Substitutions in an antibody Fv against a DUF2007 protein

The target was a DUF2007 domain-containing protein from Bacteroidota: MKFVTIKESHYAAELAVLKSRLESEGIECRLKNELTTQVMSHIPSFVVELQVLESDLERVIQILKEIGELPNE

The starting antibody Fv, numbered sequentially along each chain, was: VH: QVQLVQSGAEVKKPGASVKVSCKASGYTYVVYADHWVRQAPGQGLEWMGYIIFGVDLTKYNEKFKGKATMTSDTSASTAYMELSSLRSDDTAVYYCARSGLLSLEFRYWGQGTTVTVSS VL: DIVMTQSPSTLSASVGDRVTITCKASQSIGYKLAWYQQKPGKAPKLLISDANILQSGVPSRFSGSGSGTEFTLTISSLQPDDFATYFCQQDKDYTSTFGQGTKLEIK

Predicted complex (target, then binder):
């Protein structure tokens, strides 16, 4: 029931492709701090976090391997 | 607030093994990578590989396959690296560093563990 | 593997100088390049991520630029605290490589 962060970026757009790909596989995704970075984009220390449910993590790891974001071993 | 504390310096003879630990405090991420980086005396930084806490996934630099074995104790937020069949050219400082799952930039570093291999 | 080549290997400079360190990648890494500072006996410190994003607490005299295969770290007005060794690091794939380092010495 708990969301966990799988990727951080200074740019929400960088996360959008991965988020869309995971959602197409039925993974519930959220962006943490998205609105803050839009308002505070001139302050480079702020990051957006892409989050998934902890219960989906093993499935997410498999998808990440399949799409080349993590090594296949 | 995040702090990585490594085990103390080690002096070993050729052929022995050593196990270095890296314990985090203040780090609250559920899934993340612990990396190991070595630096031989007077040399640059050399990435050795990582282990991902929260899932059982490791990736080794090909150079260190068979030499290094990375393990973790997730409940203690502690990573371990064991070096086997030590040789004198394994003498180096070994750092642990932590990153998120999908980012390999190293925001947090341990203080380093000096391993000296001499006869 | 992606080879990262830094130049120069050693740079002598004076306080107040503008210095530039270059890092070349053997193939395109987009913007996935980080810069680290290391002082003797200390762990490296992350200065810049994603080629040009300055980390919190890093002085504004540091800046990064570049994309693809060629990247630069610039210190606009060198301070005594800046004499150290600098490393670039690629993080495009799920592996990592560092440049060989640039030692910045007092002239």

All structures were computer models, and effects on binding were predicted by scoring them, not measured.

The first mutant carried isoleucine in place of heavy Gly100 and phenylalanine in place of light Ile53. It scored above the starting design and became the template for further substitutions. In CDR-H3, the glycine had made no lasting contact, whereas isoleucine lay against target strand residues Ile6, Lys7 and Glu8. In CDR-L2, phenylalanine kept target His10 and exchanged Pro44 for Tyr11. Heavy Tyr29 also gained a backbone hydrogen bond to target Thr5 while losing its bond to Glu8. Burying more surface probably helped, though neither substitution could be credited alone.

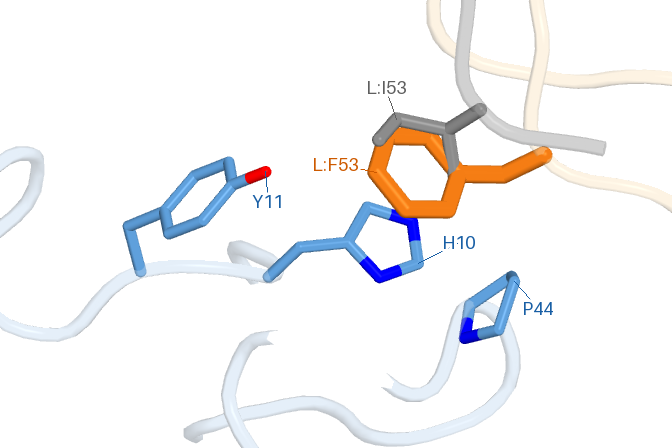
Phenylalanine (new, orange) in place of light Ile53 (old, gray), with target His10, Tyr11 and Pro44 (blue). Only one of the repeated predictions is pictured each time, with dashes for its possible hydrogen bonds; the text counts only contacts that most of the models share.

Leucine in place of heavy Ile52, in CDR-H2, brought a large predicted loss. Leucine settled against target Leu70, which isoleucine had only grazed, but heavy Tyr29, Val30 and Val31 each lost a contact with target Val4 or Thr5. A closer local fit apparently came at the expense of CDR-H1's hold on the strand.

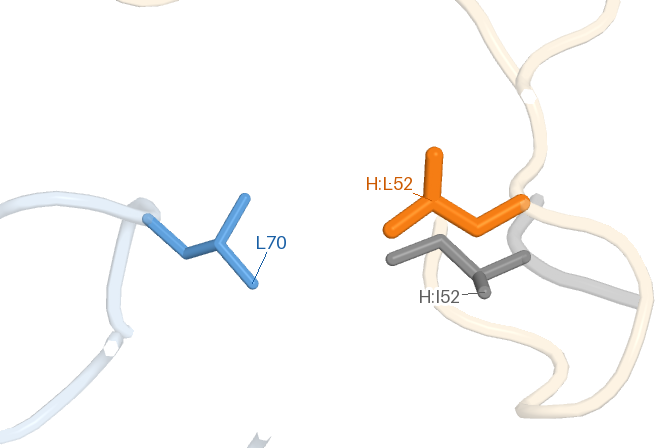
Leucine in place of heavy Ile52, beside target Leu70.

With tryptophan in place of both heavy Ile52 and heavy Leu101, the next mutant scored far below the template. The first ring met target Leu70, while the second kept Ile6 and left Leu70 for helix residues Leu57 and Ile61. The antibody shifted, and both backbone hydrogen bonds from CDR-H1 to target Thr5 disappeared, suggesting that the pair was too bulky.

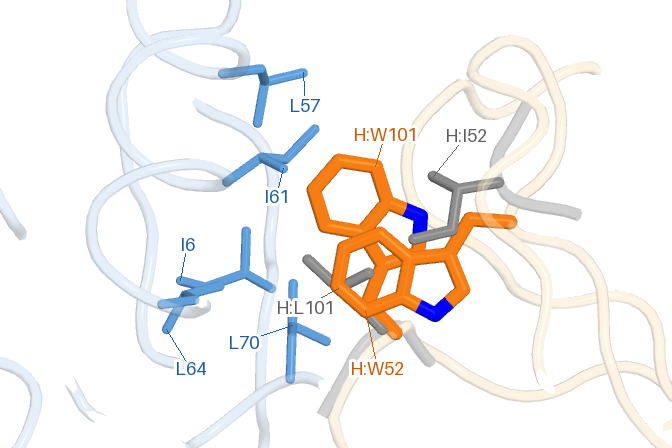
Tryptophan in place of heavy Leu101 and Ile52, with target Ile6, Leu57, Ile61, Leu64 and Leu70.

Tyrosine in place of heavy Leu102, together with isoleucine back in place of light Phe53, was predicted to be very harmful. The CDR-H3 leucine had nestled among target Ile6, Lys7, Leu64, Glu69 and Leu70, its backbone hydrogen-bonded to that of Ile6. Tyrosine reached target Leu18 but lost Ile6 and Leu70, and light Ile53 lacked the contact with target Tyr11. Either change could have contributed.

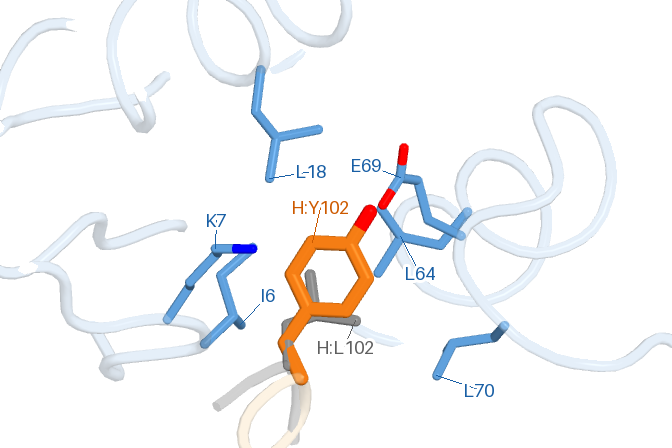
Tyrosine in place of heavy Leu102, among target Ile6, Lys7, Leu18, Leu64, Glu69 and Leu70.

A CDR-H1 mutant with glutamate in place of heavy Thr28 and serine in place of heavy Val31 scored below the template. Glutamate, like threonine, merely brushed target Lys2. Serine preserved valine's backbone bond to target Thr5 and its contact with Leu57, but gave up Val4 and Ile6. The missing hydrophobic packing seemed the likelier cause, although it was not isolated.

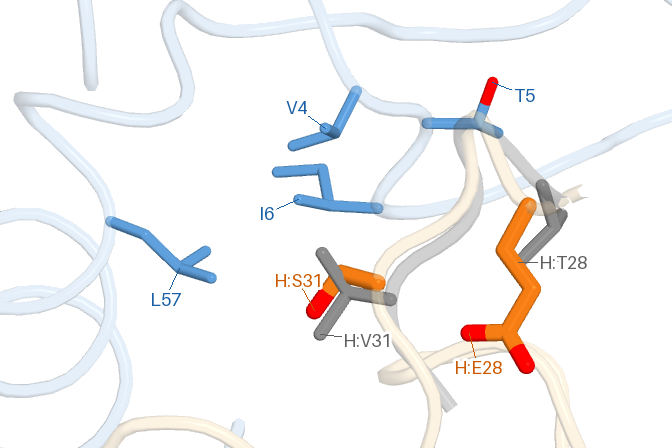
Serine in place of heavy Val31 and glutamate in place of heavy Thr28, with target Val4, Thr5, Ile6 and Leu57.

Putting isoleucine in place of both heavy Val31 and heavy Leu102 produced a large predicted loss. Both residues kept their backbone hydrogen bonds, yet neither rested against target Ile6 any longer. Since the side chains remained hydrophobic, the result suggested that exact shape mattered around this strand residue.

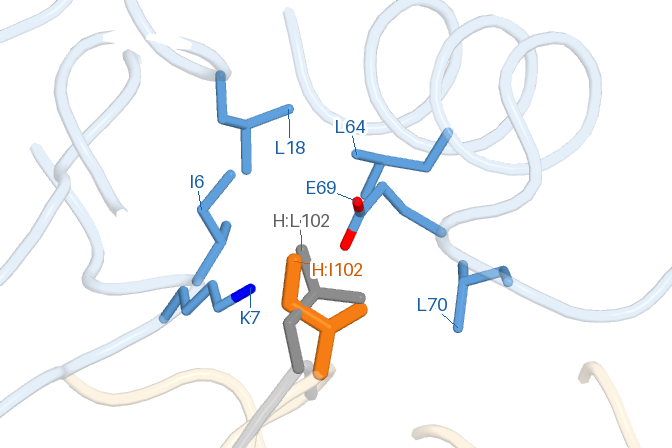
Isoleucine in place of heavy Leu102, with target Ile6, Lys7, Leu18, Leu64, Glu69 and Leu70.

Next came alanine in place of heavy Val55 and phenylalanine in place of heavy Leu102, which scored far below the template. In CDR-H2, a glancing contact with target Glu58 gave way to an equally faint one with Ile61. Phenylalanine kept all of leucine's neighbours and added target Leu18, but the backbone bond to Ile6 was gone. Accommodating the ring may have displaced the loop.

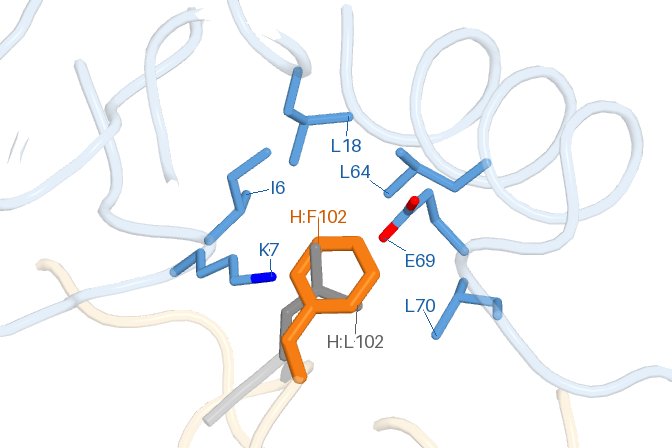
Phenylalanine in place of heavy Leu102, near target Ile6, Lys7, Leu18, Leu64, Glu69 and Leu70.

Isoleucine in place of light Tyr94, in CDR-L3, was predicted to be harmless but offered no gain, so the template kept tyrosine. The ring had covered target loop residues Leu70 and Pro71, while isoleucine touched only Pro71. This particular contact with Leu70 therefore appeared dispensable.

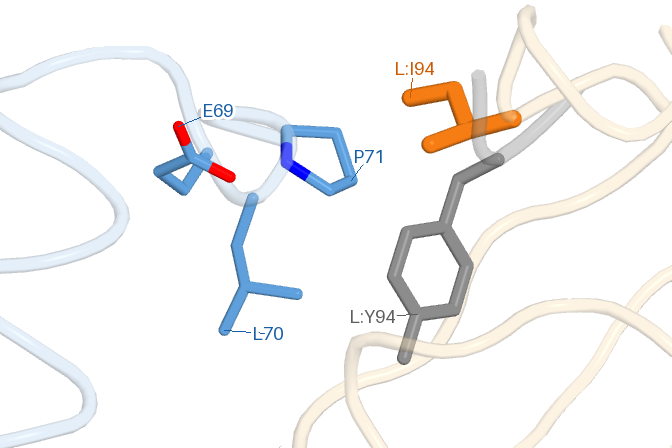
Isoleucine in place of light Tyr94, beside target Glu69, Leu70 and Pro71.

Serine in place of heavy Arg107, in CDR-H3, gave a predicted loss. Arginine had formed a salt bridge with target Glu8, and the short, neutral serine found no stable partner. As the only substitution, it pointed to a useful role for that charge pair.

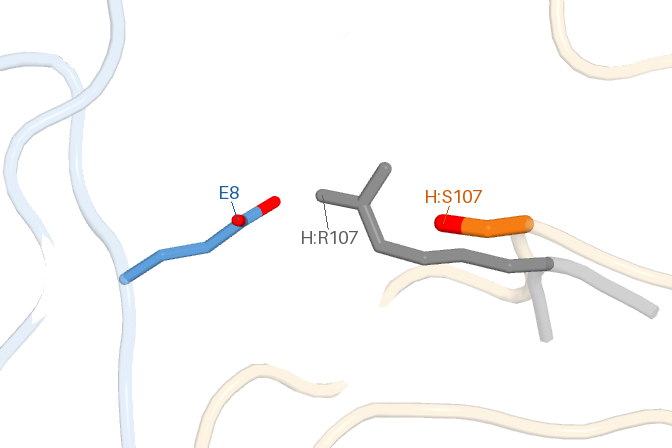
Serine in place of heavy Arg107, with target Glu8.

Another mutant combined leucine in place of heavy Val31 with arginine in place of light Tyr31, and it scored far below the template. Leucine held on to target Thr5 and Leu57 but lost Val4 and Ile6, and heavy Leu102 also stopped packing against Ile6. In CDR-L1, arginine leaned on target Tyr11, whereas tyrosine had hydrogen-bonded to Glu14. Looser packing along the strand was a plausible cause, but this mutant could not separate the two effects.

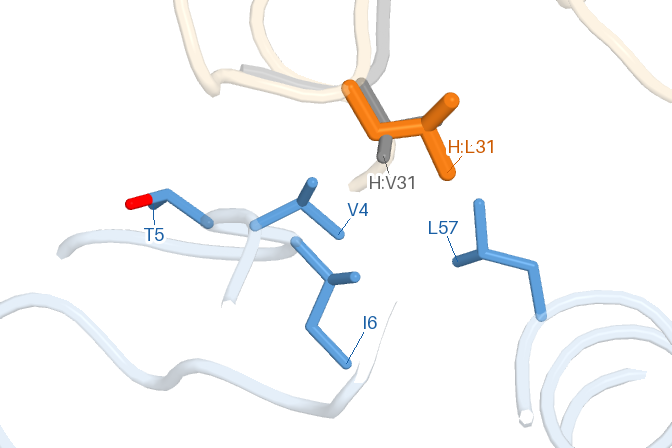
Leucine in place of heavy Val31, near target Val4, Thr5, Ile6 and Leu57.

Tryptophan in place of heavy Tyr27, paired with asparagine in place of heavy Arg107, was predicted to be harmful. Neither aromatic residue at the CDR-H1 position engaged the target consistently. Asparagine just reached target Glu8 and had no charge to sustain the salt bridge, echoing the serine result, though an indirect effect of tryptophan remained possible.

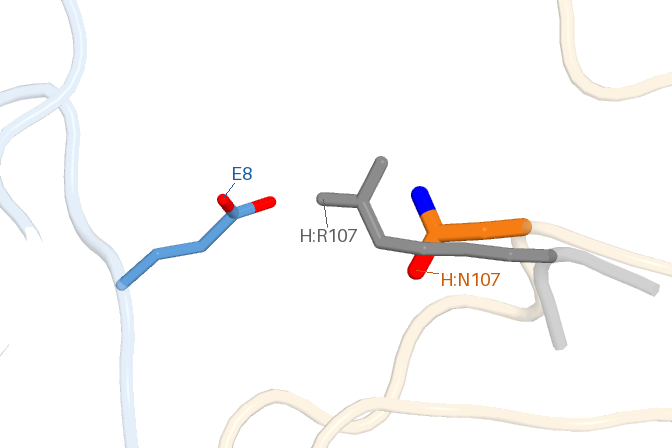
Asparagine in place of heavy Arg107, with target Glu8.

On its own, arginine in place of light Tyr31 scored about level with the template and was not kept. It replaced the hydrogen bond to target Glu14 with a salt bridge and also lay against Tyr11, seemingly an even trade. This implicated heavy Leu31 as the main source of the earlier double mutant's large predicted loss.

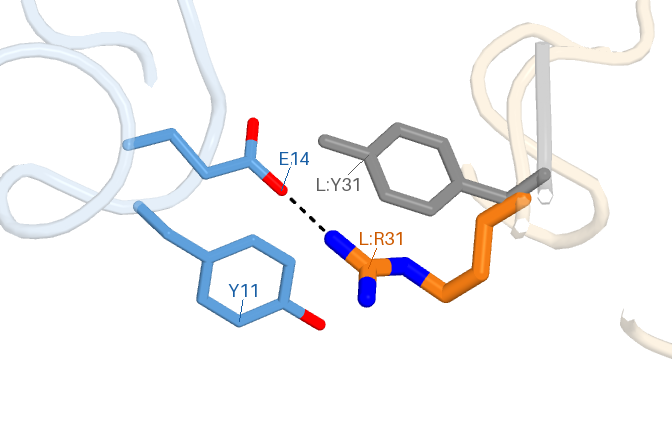
Arginine in place of light Tyr31, beside target Tyr11 and Glu14.

Glutamate in place of heavy Leu102 was predicted to be very harmful. The backbone bond to target Ile6 survived, but contact with Leu70 did not, and heavy Val31 came away from Ile6. The new carboxylate sat near the negative charge of target Glu69 in partly hydrophobic surroundings, so repulsion and the cost of shedding water probably both counted against it.

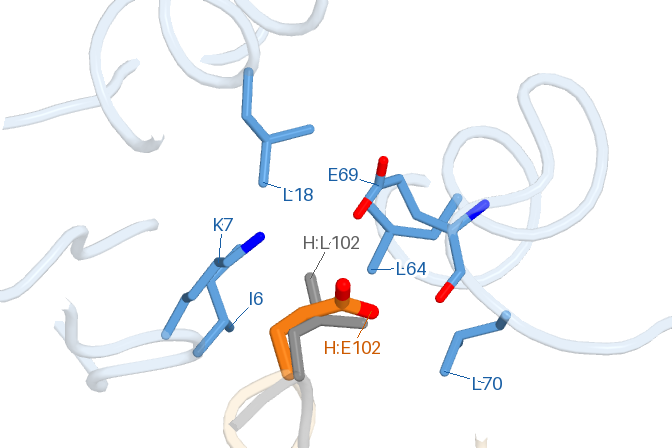
Glutamate in place of heavy Leu102, among target Ile6, Lys7, Leu18, Leu64, Glu69 and Leu70.

Asparagine in place of heavy Ser103, in CDR-H3, yielded a predicted gain, and this mutant became the template. Like serine, asparagine hydrogen-bonded to the backbone of target Glu8, but it also fitted against Lys7 and Glu8. The longer polar side chain thus added packing without sacrificing that bond, which apparently outweighed the loss of another between light Tyr31 and target Glu14.

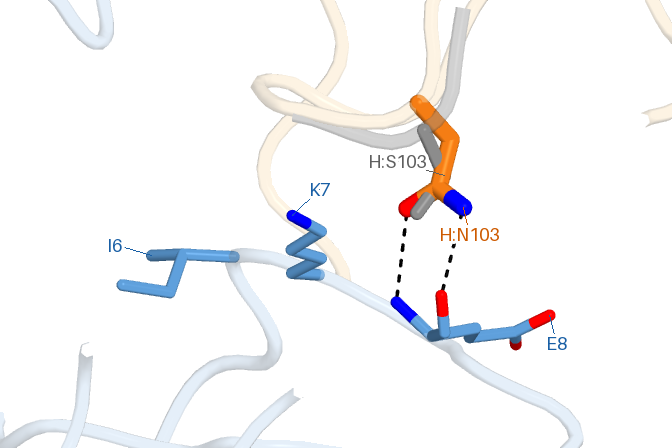
Asparagine in place of heavy Ser103, alongside target Ile6, Lys7 and Glu8.

A mutant with proline in place of both heavy Val30 and light Phe53 scored below the new template. Heavy Pro30 touched target Val4 and Glu54 instead of Thr5, while light Pro53 retained His10. Nearby, heavy Tyr29 lost target Lys2 and its backbone bond to Thr5, and heavy Val31 lost Val4. Proline restricts backbone geometry and may have distorted CDR-H1, but neither substitution was tested alone.

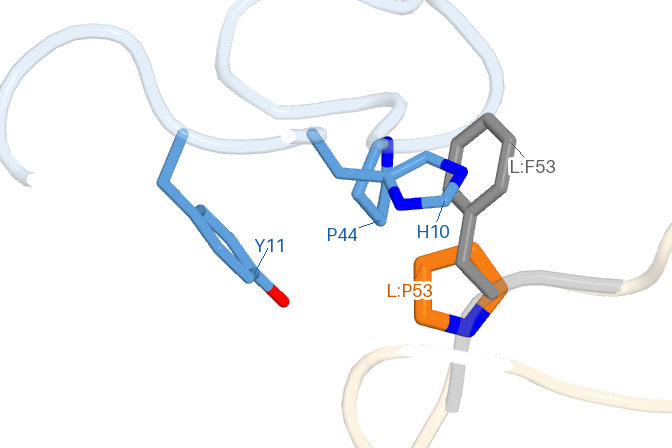
Proline in place of light Phe53, with the old binder overlaid on the new pose, near target His10, Tyr11 and Pro44.

Tryptophan in place of heavy Leu102 led to a large predicted loss. It kept the backbone bond to target Ile6, reached Leu18 and added hydrogen bonds to Lys7 and Glu69. However, both it and heavy Leu101 were parted from target Leu70, and heavy Val31 from Ile6. The new contacts seemingly could not repay the disturbed hydrophobic packing.

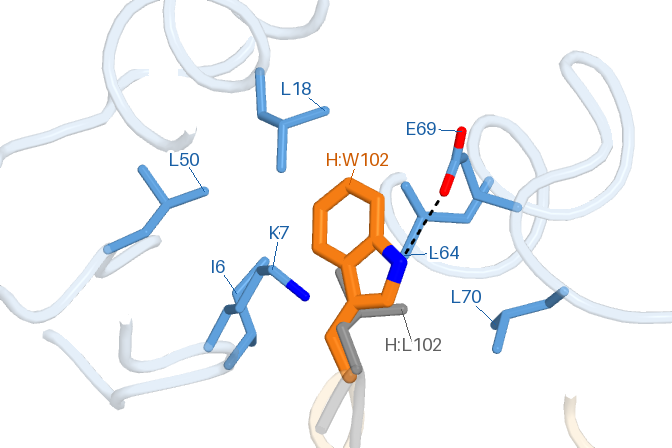
Tryptophan in place of heavy Leu102, with target Ile6, Lys7, Leu18, Leu50, Leu64, Glu69 and Leu70.

With arginine in place of heavy Leu102 and tyrosine in place of light Phe53, the antibody scored far below the template. Tyrosine met target His10 just as phenylalanine had. Arginine gained a salt bridge to target Glu69, but approached the positive Lys7 and no longer packed against Ile6, a contact that heavy Ile100 also lost. Flanked by both charges, this pocket seemed to welcome neither, although the tyrosine's share was unknown.

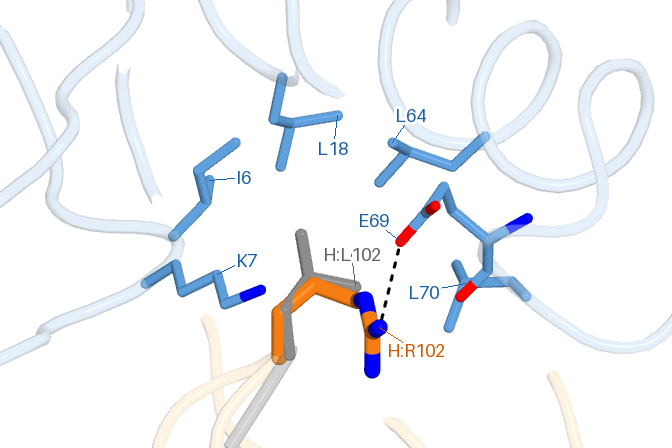
Arginine in place of heavy Leu102, near target Ile6, Lys7, Leu18, Leu64, Glu69 and Leu70.

Tyrosine in place of heavy Leu102, this time alone, was predicted to be very harmful. It held target Ile6 but exchanged Leu70 for Leu18. Heavy Tyr29 and Val31 both lost their backbone bonds to target Thr5, and Val31 also lost Ile6. As with the other aromatic residues here, reaching Leu18 coincided with lost strand contacts, suggesting that a ring wedged the partners out of alignment.

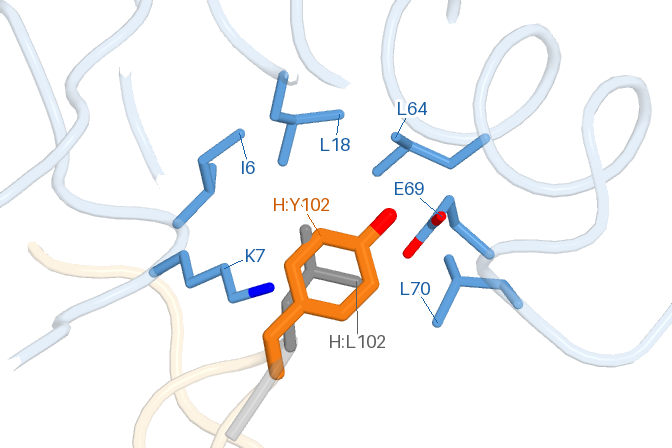
Tyrosine in place of heavy Leu102, with target Ile6, Lys7, Leu18, Leu64, Glu69 and Leu70.

The best design carried isoleucine in place of heavy Gly100, asparagine in place of heavy Ser103 and phenylalanine in place of light Ile53. It scored far above the start, and its interface was modelled with confidence. Its sequence was: VH: QVQLVQSGAEVKKPGASVKVSCKASGYTYVVYADHWVRQAPGQGLEWMGYIIFGVDLTKYNEKFKGKATMTSDTSASTAYMELSSLRSDDTAVYYCARSILLNLEFRYWGQGTTVTVSS VL: DIVMTQSPSTLSASVGDRVTITCKASQSIGYKLAWYQQKPGKAPKLLISDANFLQSGVPSRFSGSGSGTEFTLTISSLQPDDFATYFCQQDKDYTSTFGQGTKLEIK

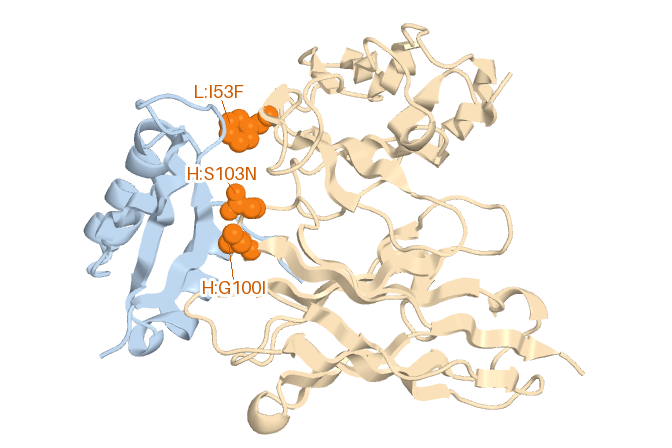
The final complex, with the target pale blue, the binder pale orange and the side chains that differ from the start as orange spheres.

Overall, the predictions favored a binder that held the target strand from Val4 to Glu8, with backbone hydrogen bonds from heavy Tyr29 and Val31 to Thr5 and from heavy Leu102 to Ile6. Around those bonds they favored aliphatic side chains of precise shape. Every mutant lacking heavy Leu102 scored far lower, whether the replacement was aromatic, charged or differently branched, and heavy Val31 and Ile52 were also best left alone. Heavy Ile100 and Leu101 completed the cover over target Ile6.

Beside target Glu8, the preference was for polar residues: asparagine at heavy position 103 to combine packing with a hydrogen bond, and arginine at heavy position 107 for the salt bridge. Light Phe53 against target His10 belonged to a favorable pair of substitutions, while light positions 31 and 94 tolerated the changes tried. The changes to avoid were bulk or charge in the pocket lined by target Ile6, Leu64 and Leu70, removal of the salt bridge, and new contacts bought at the cost of backbone pairing with the strand.